# Mutating a minibinder against a DUF982 domain-containing protein

The target was a DUF982 domain-containing protein from the Rhizobium/Agrobacterium group.

Target sequence: MERDNLHIFNPVIVSLGDAHADLTISSVEEAAEELLTEWPIDDSDRYYEAVKACLDCITSDADPDFARTAFVQAAEEAGMSIKGIISDIGSFQAV

Starting binder sequence: MKKRIIEKFAEYAKEIAKDPEAAKEAEELAEEILKSDEYSPEEKDILLAMAYILARQIERKKQ

Modelled complex:
Amino acid sequence: MERDNLHIFNPVIVSLGDAHADLTISSVEEAAEELLTEWPIDDSDRYYEAVKACLDCITSDADPDFARTAFVQAAEEAGMSIKGIISDIGSFQAV
Amino acid sequence: MKKRIIEKFAEYAKEIAKDPEAAKEAEELAEEILKSDEYSPEEKDILLAMAYILARQIERKKQ
Repeated sequence: MERDNLHIFNPVIVSLGDAHADLTISSVEEAAEELLTEWPIDDSDRYYEAVKACLDCITSDADPDFARTAFVQAAEEAGMSIKGIISDIGSFQAV
Repeated sequence: MKKRIIEKFAEYAKEIAKDPEAAKEAEELAEEILKSDEYSPEEKDILLAMAYILARQIERKKQ
């Protein structure tokens, strides 16, 4: 039987700059991996909020959208551009 | 991937070992994560790293 442990949210496209390939992040686990491996600003309130939101989602079934929002805020603080969030229901904000 | 997270874990553990209270808080969080049967080994690695990061924040606020 297939089992799915990923906490999926509407994909977020993150750009590190003109010379870098965009990243598409579509789950809390993927967002957590980015925060853990090479995040440029890893000691700010936004960073800690994003880490906590990801941990809360995985451990307590919090809404993945909350973790997505916190991740976006940490990315914007780090100087990354958010190119869009793919969804049927809302406006997107690109940087 | 697993190697990169393990490297970050070692960095965070080394940093908070300088403060016994932060180390204790990280160990308590880690024990709860490891006790659970709900997570894959890969999820546990991610959760443990995040627990140590949050202990670093706690240590800095307590100081």

All structures and effects on binding described here were computational predictions, not measurements.

## Step 1: K44R, M50Q and I53A

The predicted call for K44R, M50Q and I53A was greatly reduced binding. In the starting design, which served as the template, binder M50 on helix 3 lay against target A32, L36, V51, C54 and L55. Binder I53 met target Y47, Y48 and V51, while binder K44 had no lasting partner. The variant could not be placed reliably and was dropped. A polar glutamine probably suited that nonpolar patch poorly, though no mutation was tested alone.

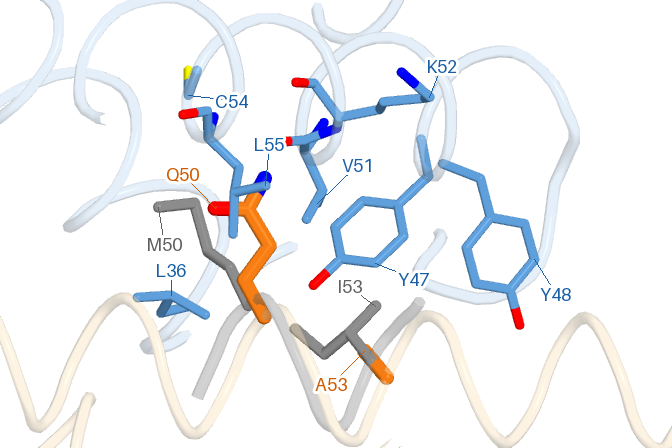
M50Q and I53A laid onto the template's pose near target L36, Y48, V51 and L55, with old side chains gray, new ones orange and target residues blue. Dashes in these pictures mark polar contacts in a single prediction; some don't hold up in repeat predictions, and the text doesn't count them.

## Step 2: M50V and Q57Y

Bearing M50V and Q57Y, the binder was predicted to bind far less strongly. No trustworthy binding mode emerged, and the template stayed. Valine is nonpolar but short and branched, so it may not have filled the space around target V51 and C54. Replacing binder Q57, which had rested on target Y48, could also have contributed.

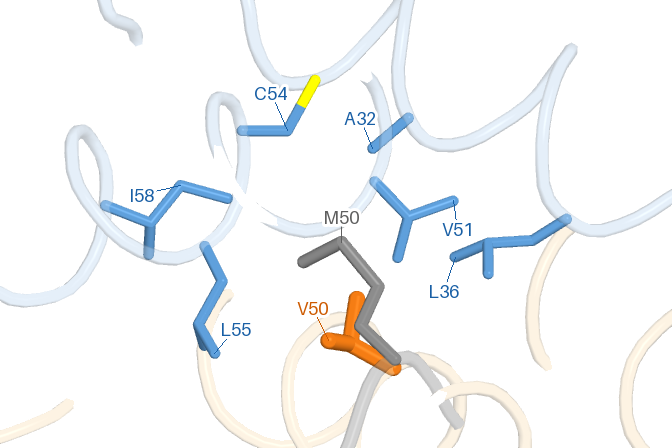
M50V among target A32, L36, V51, C54 and L55.

## Step 3: R4T and A51T

For R4T with A51T, predicted binding was about steady. Binder R4 on helix 1 had only grazed target T37, which binder K2 contacted once that touch was gone. Binder position 51 had no regular partner as either alanine or threonine. Neither site seemed to contribute much, and the template was kept.

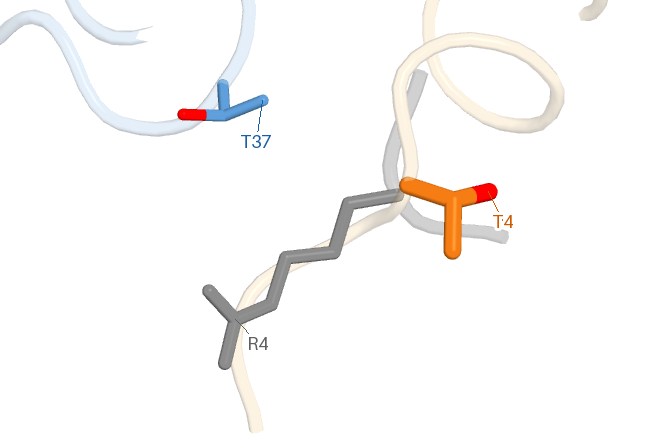
R4T beside target T37.

## Step 4: I5Q and L47R

The model indicated severely impaired binding for I5Q and L47R. Binder I5 had brushed target E33 and T37, whereas binder L47 had sat against target L55, I58 and T59. The variant had no dependable placement and was discarded. Putting a charged arginine on that largely nonpolar surface was the likelier cause.

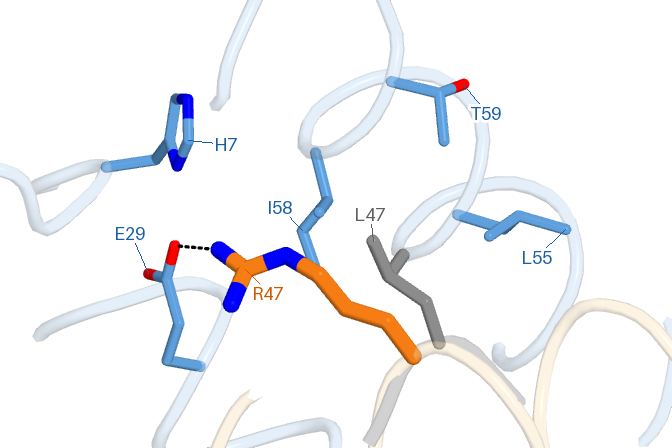
L47R near target L55, I58 and T59.

## Step 5: L47A, M50Q and I53A

L47A, M50Q and I53A drew a prediction of much weaker binding. The original side chains had formed a nonpolar ridge along binder helix 3, covering the target from Y47 to T59. Shortening two and making the middle one polar plausibly removed too much of it, although the new complex was too uncertain to inspect. The template was unchanged.

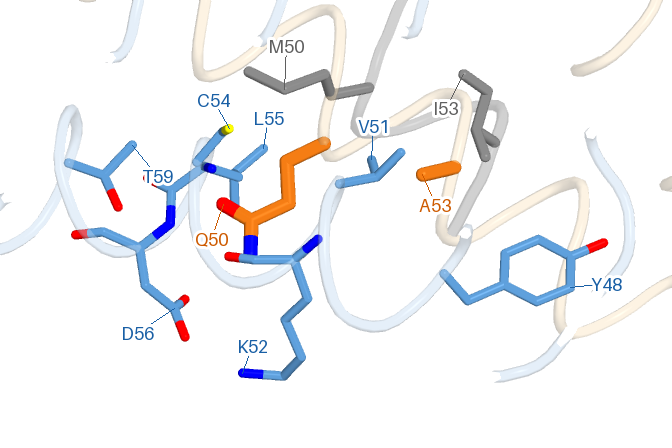
M50Q and I53A laid onto the template's pose near target Y48, V51, C54 and L55.

## Step 6: K8L and L47I

With K8L and L47I, the binder was expected to bind less strongly. Binder position 8 shifted its contact from target T37 to L36. Binder I47 reached target L55, I58 and T59 just as leucine had. Isoleucine's different branching may have fitted less well, but the contacts gave no clear explanation. Neither mutation was kept.

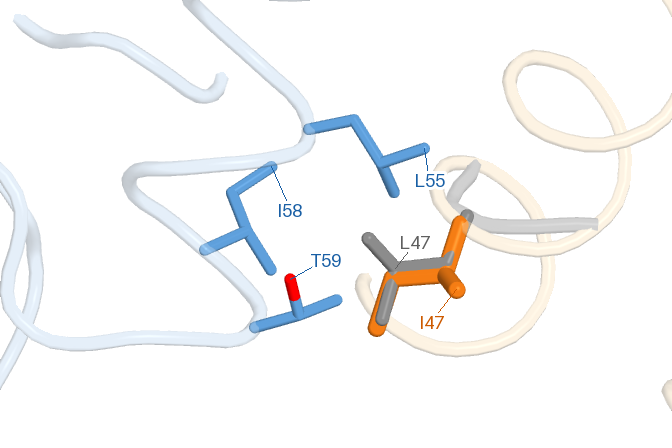
L47I against target L55, I58 and T59.

## Step 7: Y39V and L54M

For Y39V with L54M, computed binding was lower. Binder Y39 had reached from a loop to target I58 and T59, and the smaller valine lost both. Binder M54 preserved the contacts with target V51 and K52, and binder Y12 gained a hydrogen bond to target D42. The missing aromatic ring seemed the more probable cost, and the template stood.

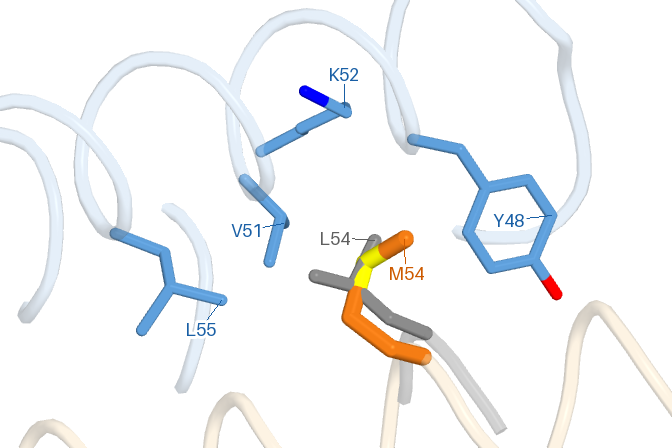
L54M near target Y48, V51, K52 and L55.

## Step 8: K8Y, M50E and R56N

Modelling K8Y, M50E and R56N gave sharply impaired binding. The variant found no convincing position and was rejected. Burying a glutamate among target L36, V51 and L55 would be costly, because its charge would lose water without gaining a partner. The mutations also replaced binder R56, which had hydrogen-bonded to target Y48 and the backbone of target D42, and binder K8, which had touched target T37.

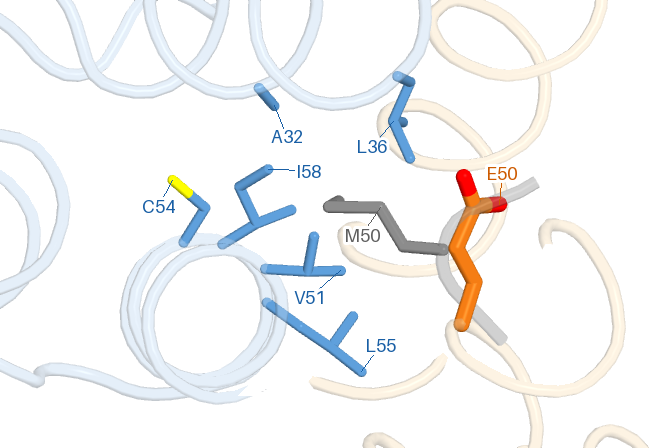
M50E among target A32, L36, V51, C54 and L55.

## Step 9: L47A and I53A

The prediction for L47A with I53A was a large loss of binding. The complex could not be modelled with confidence even with binder M50 intact, so methionine apparently needed support from its neighbours. Binder L47 had covered target L55, I58 and T59, and binder I53 had covered target Y47, Y48 and V51. This step could not show whether one loss or their combination was responsible. The template remained.

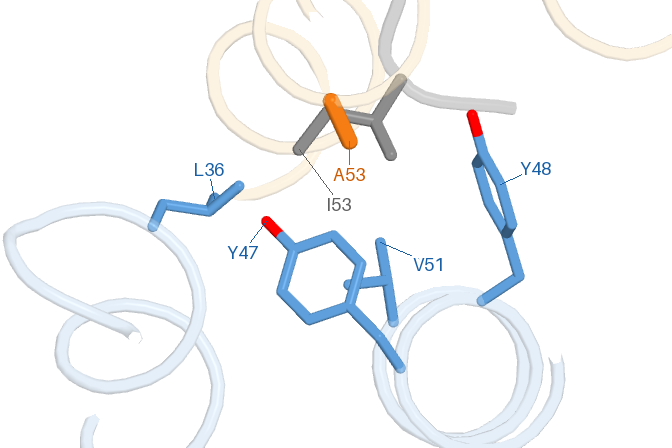
I53A near target L36, Y47, Y48 and V51.

## Step 10: E38K, E43Q and Q57R

Carrying E38K, E43Q and Q57R, the binder was predicted to bind more strongly. Binder E43 had held a negative charge close to target E29, whereas neutral Q43 hydrogen-bonded to target E29 and N5. Binder R57 stayed on target Y48 and added salt bridges to target D45 and E49. In the binder's loop, K38 bonded to the backbone of target T59, where glutamate had made no stable contact.

All three mutations made the binder less negative, which probably suited this acidic surface, though none could be credited alone. The variant became the template.

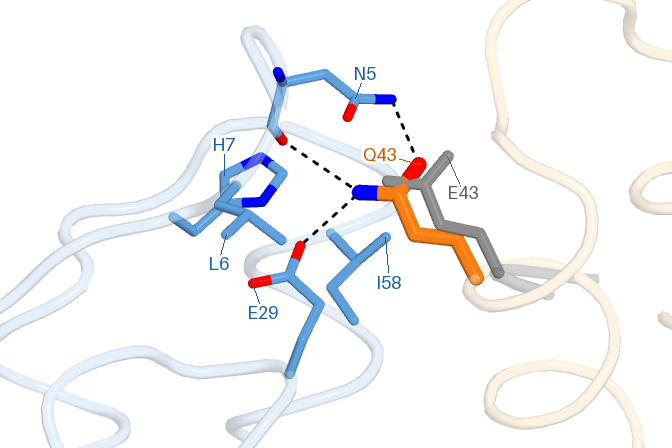
E43Q near target N5, L6, H7, E29 and I58.

## Step 11: A49F and R57I

For A49F with R57I, predicted binding was far lower. Binder I57 still touched target Y48 but could not form salt bridges to target D45 and E49, and binder R56 lost its hydrogen bonds to target D42 and Y48. Binder F49 met target L36 as alanine had, though its bulk may have disturbed the fit. Both mutations were dropped.

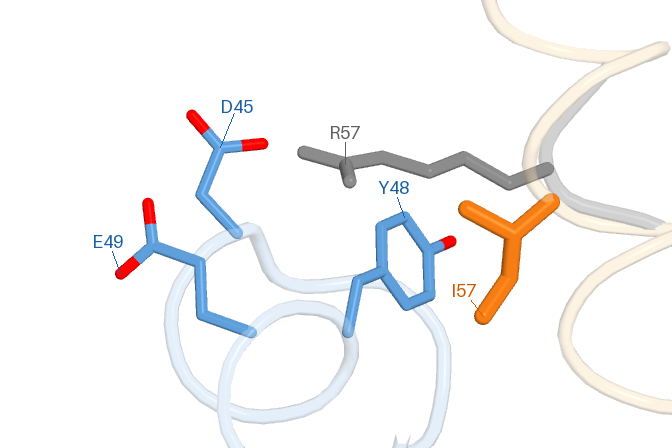
R57I beside target D45, Y48 and E49.

## Step 12: K8L, L29F and R57I

The model returned impaired binding for K8L, L29F and R57I. Binder K8, which in this template paired with target D42, lost that contact as leucine. Binder I57 lay against target D43, Y47 and Y48 but gave up the salt bridges to target D45 and E49. On binder helix 2, F29 only skimmed target L55, where leucine had made fuller contact. The added nonpolar contacts apparently did not repay these losses, and the template was retained.

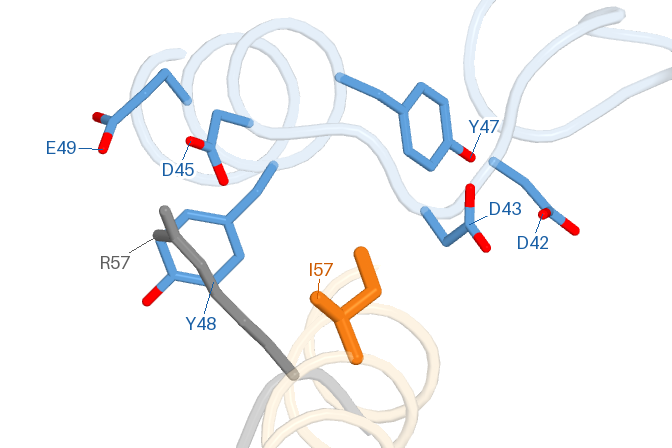
R57I near target D43, D45, Y47, Y48 and E49.

## Step 13: E42R and I53A

The computed call on E42R with I53A was enhanced binding. Binder E42 had sat near the like-charged target E33, and R42 formed a salt bridge with it. Binder A53 kept only faint contact with target Y48 and V51, while binder R56 gained a salt bridge to target D42.

Turning repulsion into attraction was the likeliest source of the gain. A large side chain at binder position 53 was evidently dispensable here, which cast more suspicion on L47A in step 9. Both mutations entered the template.

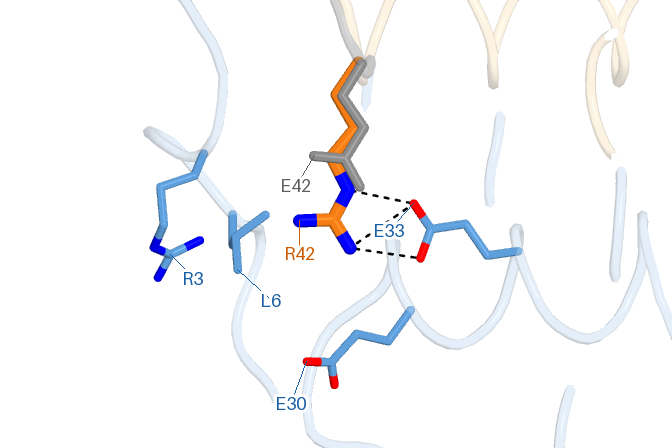
E42R near target R3, L6, E30 and E33.

## Step 14: D37G and M50L

Bearing D37G and M50L, the binder had roughly unchanged predicted affinity. Binder L50 contacted target A32, L36, V51, C54 and L55 just as methionine had, suggesting that the patch accepted another nonpolar residue of similar size. Binder position 37 stayed out of the interface, and binder K38 lost its bond to target T59. The template was not replaced.

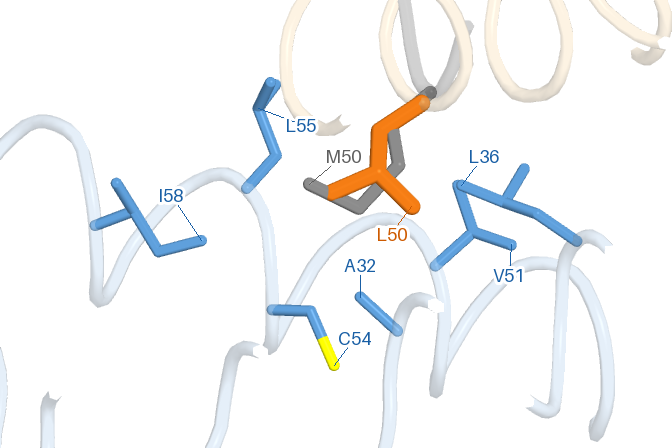
M50L among target A32, L36, V51, C54 and L55.

## Step 15: E25W and P41E

For E25W with P41E, modelled binding was higher. Neither binder position held a consistent target contact before or after. Elsewhere, binder M1 gained contact with target T37, binder Y12 moved its hydrogen bond from target Y47 to D42, and binder R57 lost its salt bridge to target D45. These shifts did not explain the gain, although an indirect effect on the binder's helices was possible. Both mutations were carried into the template.

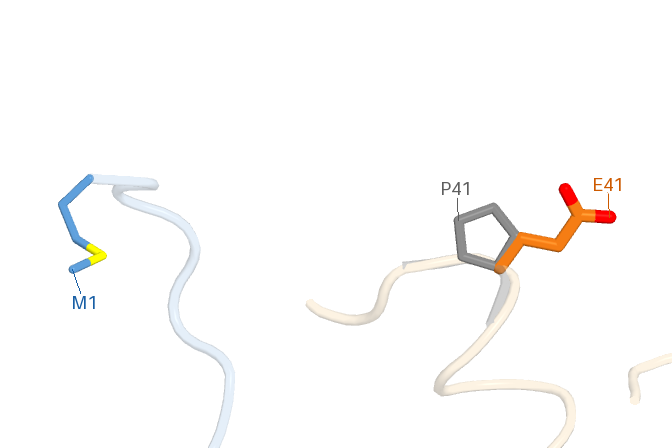
P41E with target M1.

## Step 16: K35N and K44R

The model reported essentially unaltered binding for K35N and K44R. Neither binder position 35 on helix 2 nor position 44 on helix 3 engaged the target with either side chain. This fitted the idea that K44R had been a bystander in step 1. The template stayed as it was.

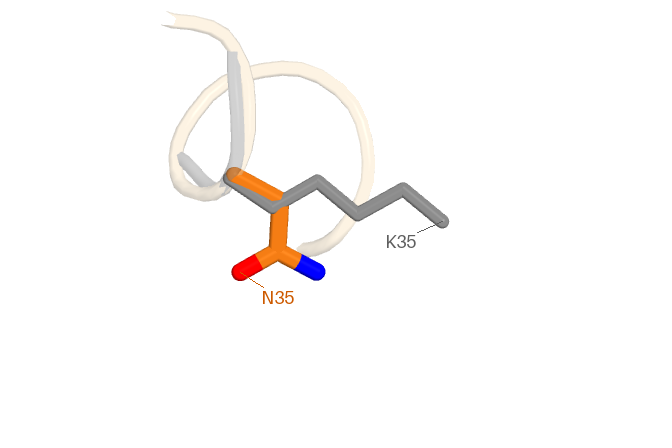
K35N, with no target residue close enough to be drawn.

## Step 17: I5F and Q43S

I5F and Q43S drew a prediction of reduced binding. Binder Q43 had hydrogen-bonded to target E29 and leaned on target I58, but the shorter serine scarcely reached target D4 and E29. Binder F5 spread across target E33, L36 and T37, while binder M1 and R4 lost their packing in that area. Either the lost reach or crowding by the ring could have been responsible, and neither mutation was kept.

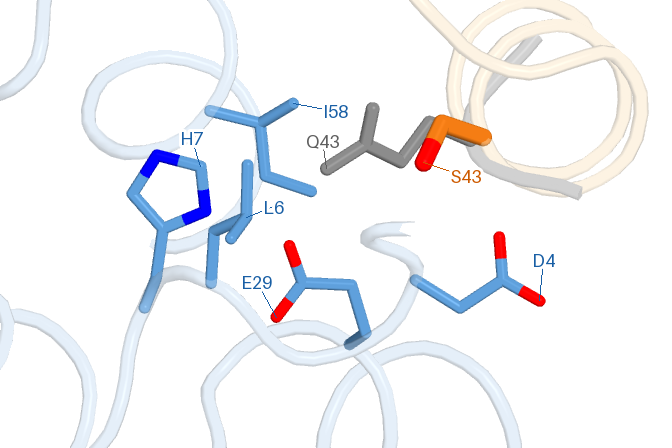
Q43S near target D4, L6, H7, E29 and I58.

## Step 18: K44R, M50L and E59V

With K44R, M50L and E59V, the binder was expected to bind about as strongly as the template. Binder L50 again reproduced methionine's contacts, and binder positions 44 and 59 remained without regular partners. Binder Y12 and R60 let go of target D42 and Y48, respectively, at no evident net cost. The mutations were not carried forward.

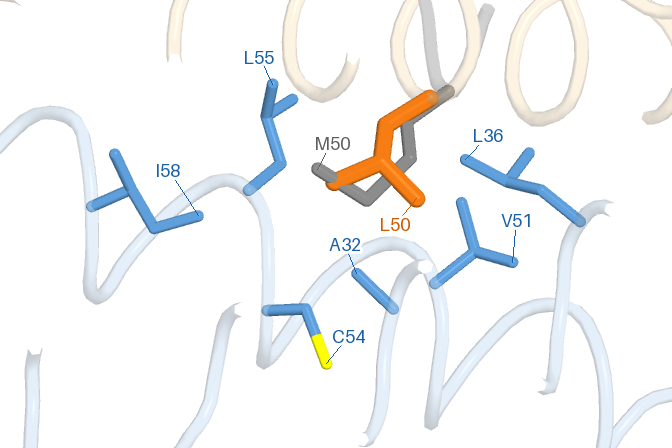
M50L surrounded by target A32, L36, V51, C54, L55 and I58.

## Step 19: R56Y and R60Y

For R56Y with R60Y, predicted binding was lower. Binder R56 had held target D42 through a salt bridge and a backbone hydrogen bond, and both arginines had rested on target Y48. Binder Y56 merely brushed that ring, and binder Y60 had no stable contact. Uncharged tyrosines seemed poor substitutes beside this acidic target loop, and the template was kept.

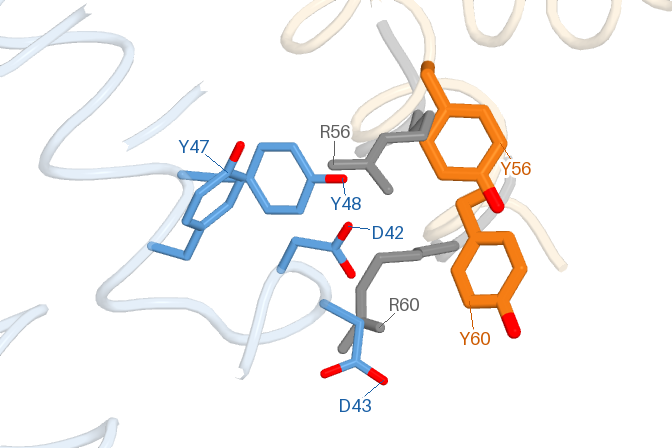
R56Y and R60Y near target D42, D43, Y47 and Y48.

## The final design

The best design was the template from step 15, carrying E25W, E38K, P41E, E42R, E43Q, I53A and Q57R. It was predicted to bind far better than the starting design, with a confidently modelled interface.

Final binder sequence: MKKRIIEKFAEYAKEIAKDPEAAKWAEELAEEILKSDKYSERQKDILLAMAYALARRIERKKQ

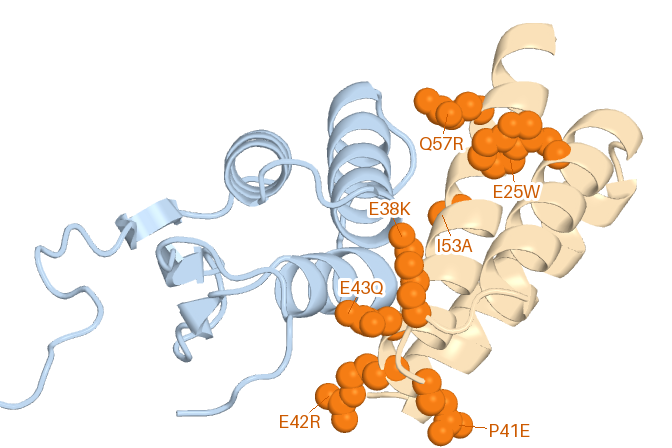
The final complex, with the target pale blue, the binder pale orange and side chains that differ from the start shown as orange spheres.

## What this target wanted from a binder

The predictions favored a nonpolar core on binder helix 3. Methionine or leucine suited binder position 50, facing target A32, L36, V51, C54 and L55. Binder L47 and the aromatic Y39 covered target I58 and T59, while binder I46, A49 and L54 completed the surface. Binder position 53 could be as small as alanine, at least alongside E42R.

Around that core, they favored positive or neutral polar side chains facing the target's acids. These were binder R42 opposite target E33, binder Q43 opposite target E29, and binder K8 and R56 opposite target D42. Arginine also appeared to suit binder position 57, on target Y48, although its salt bridges did not persist in the final model.

Because mutations came in groups, the warnings were inferences too. The predictions disfavored polar, charged or short residues at binder position 50, replacements for L47, a bulky ring at 49, and small side chains at 39 or 43. They also argued against leaving glutamates at binder positions 42 and 43, or trading the arginines at 56 and 57 for uncharged residues.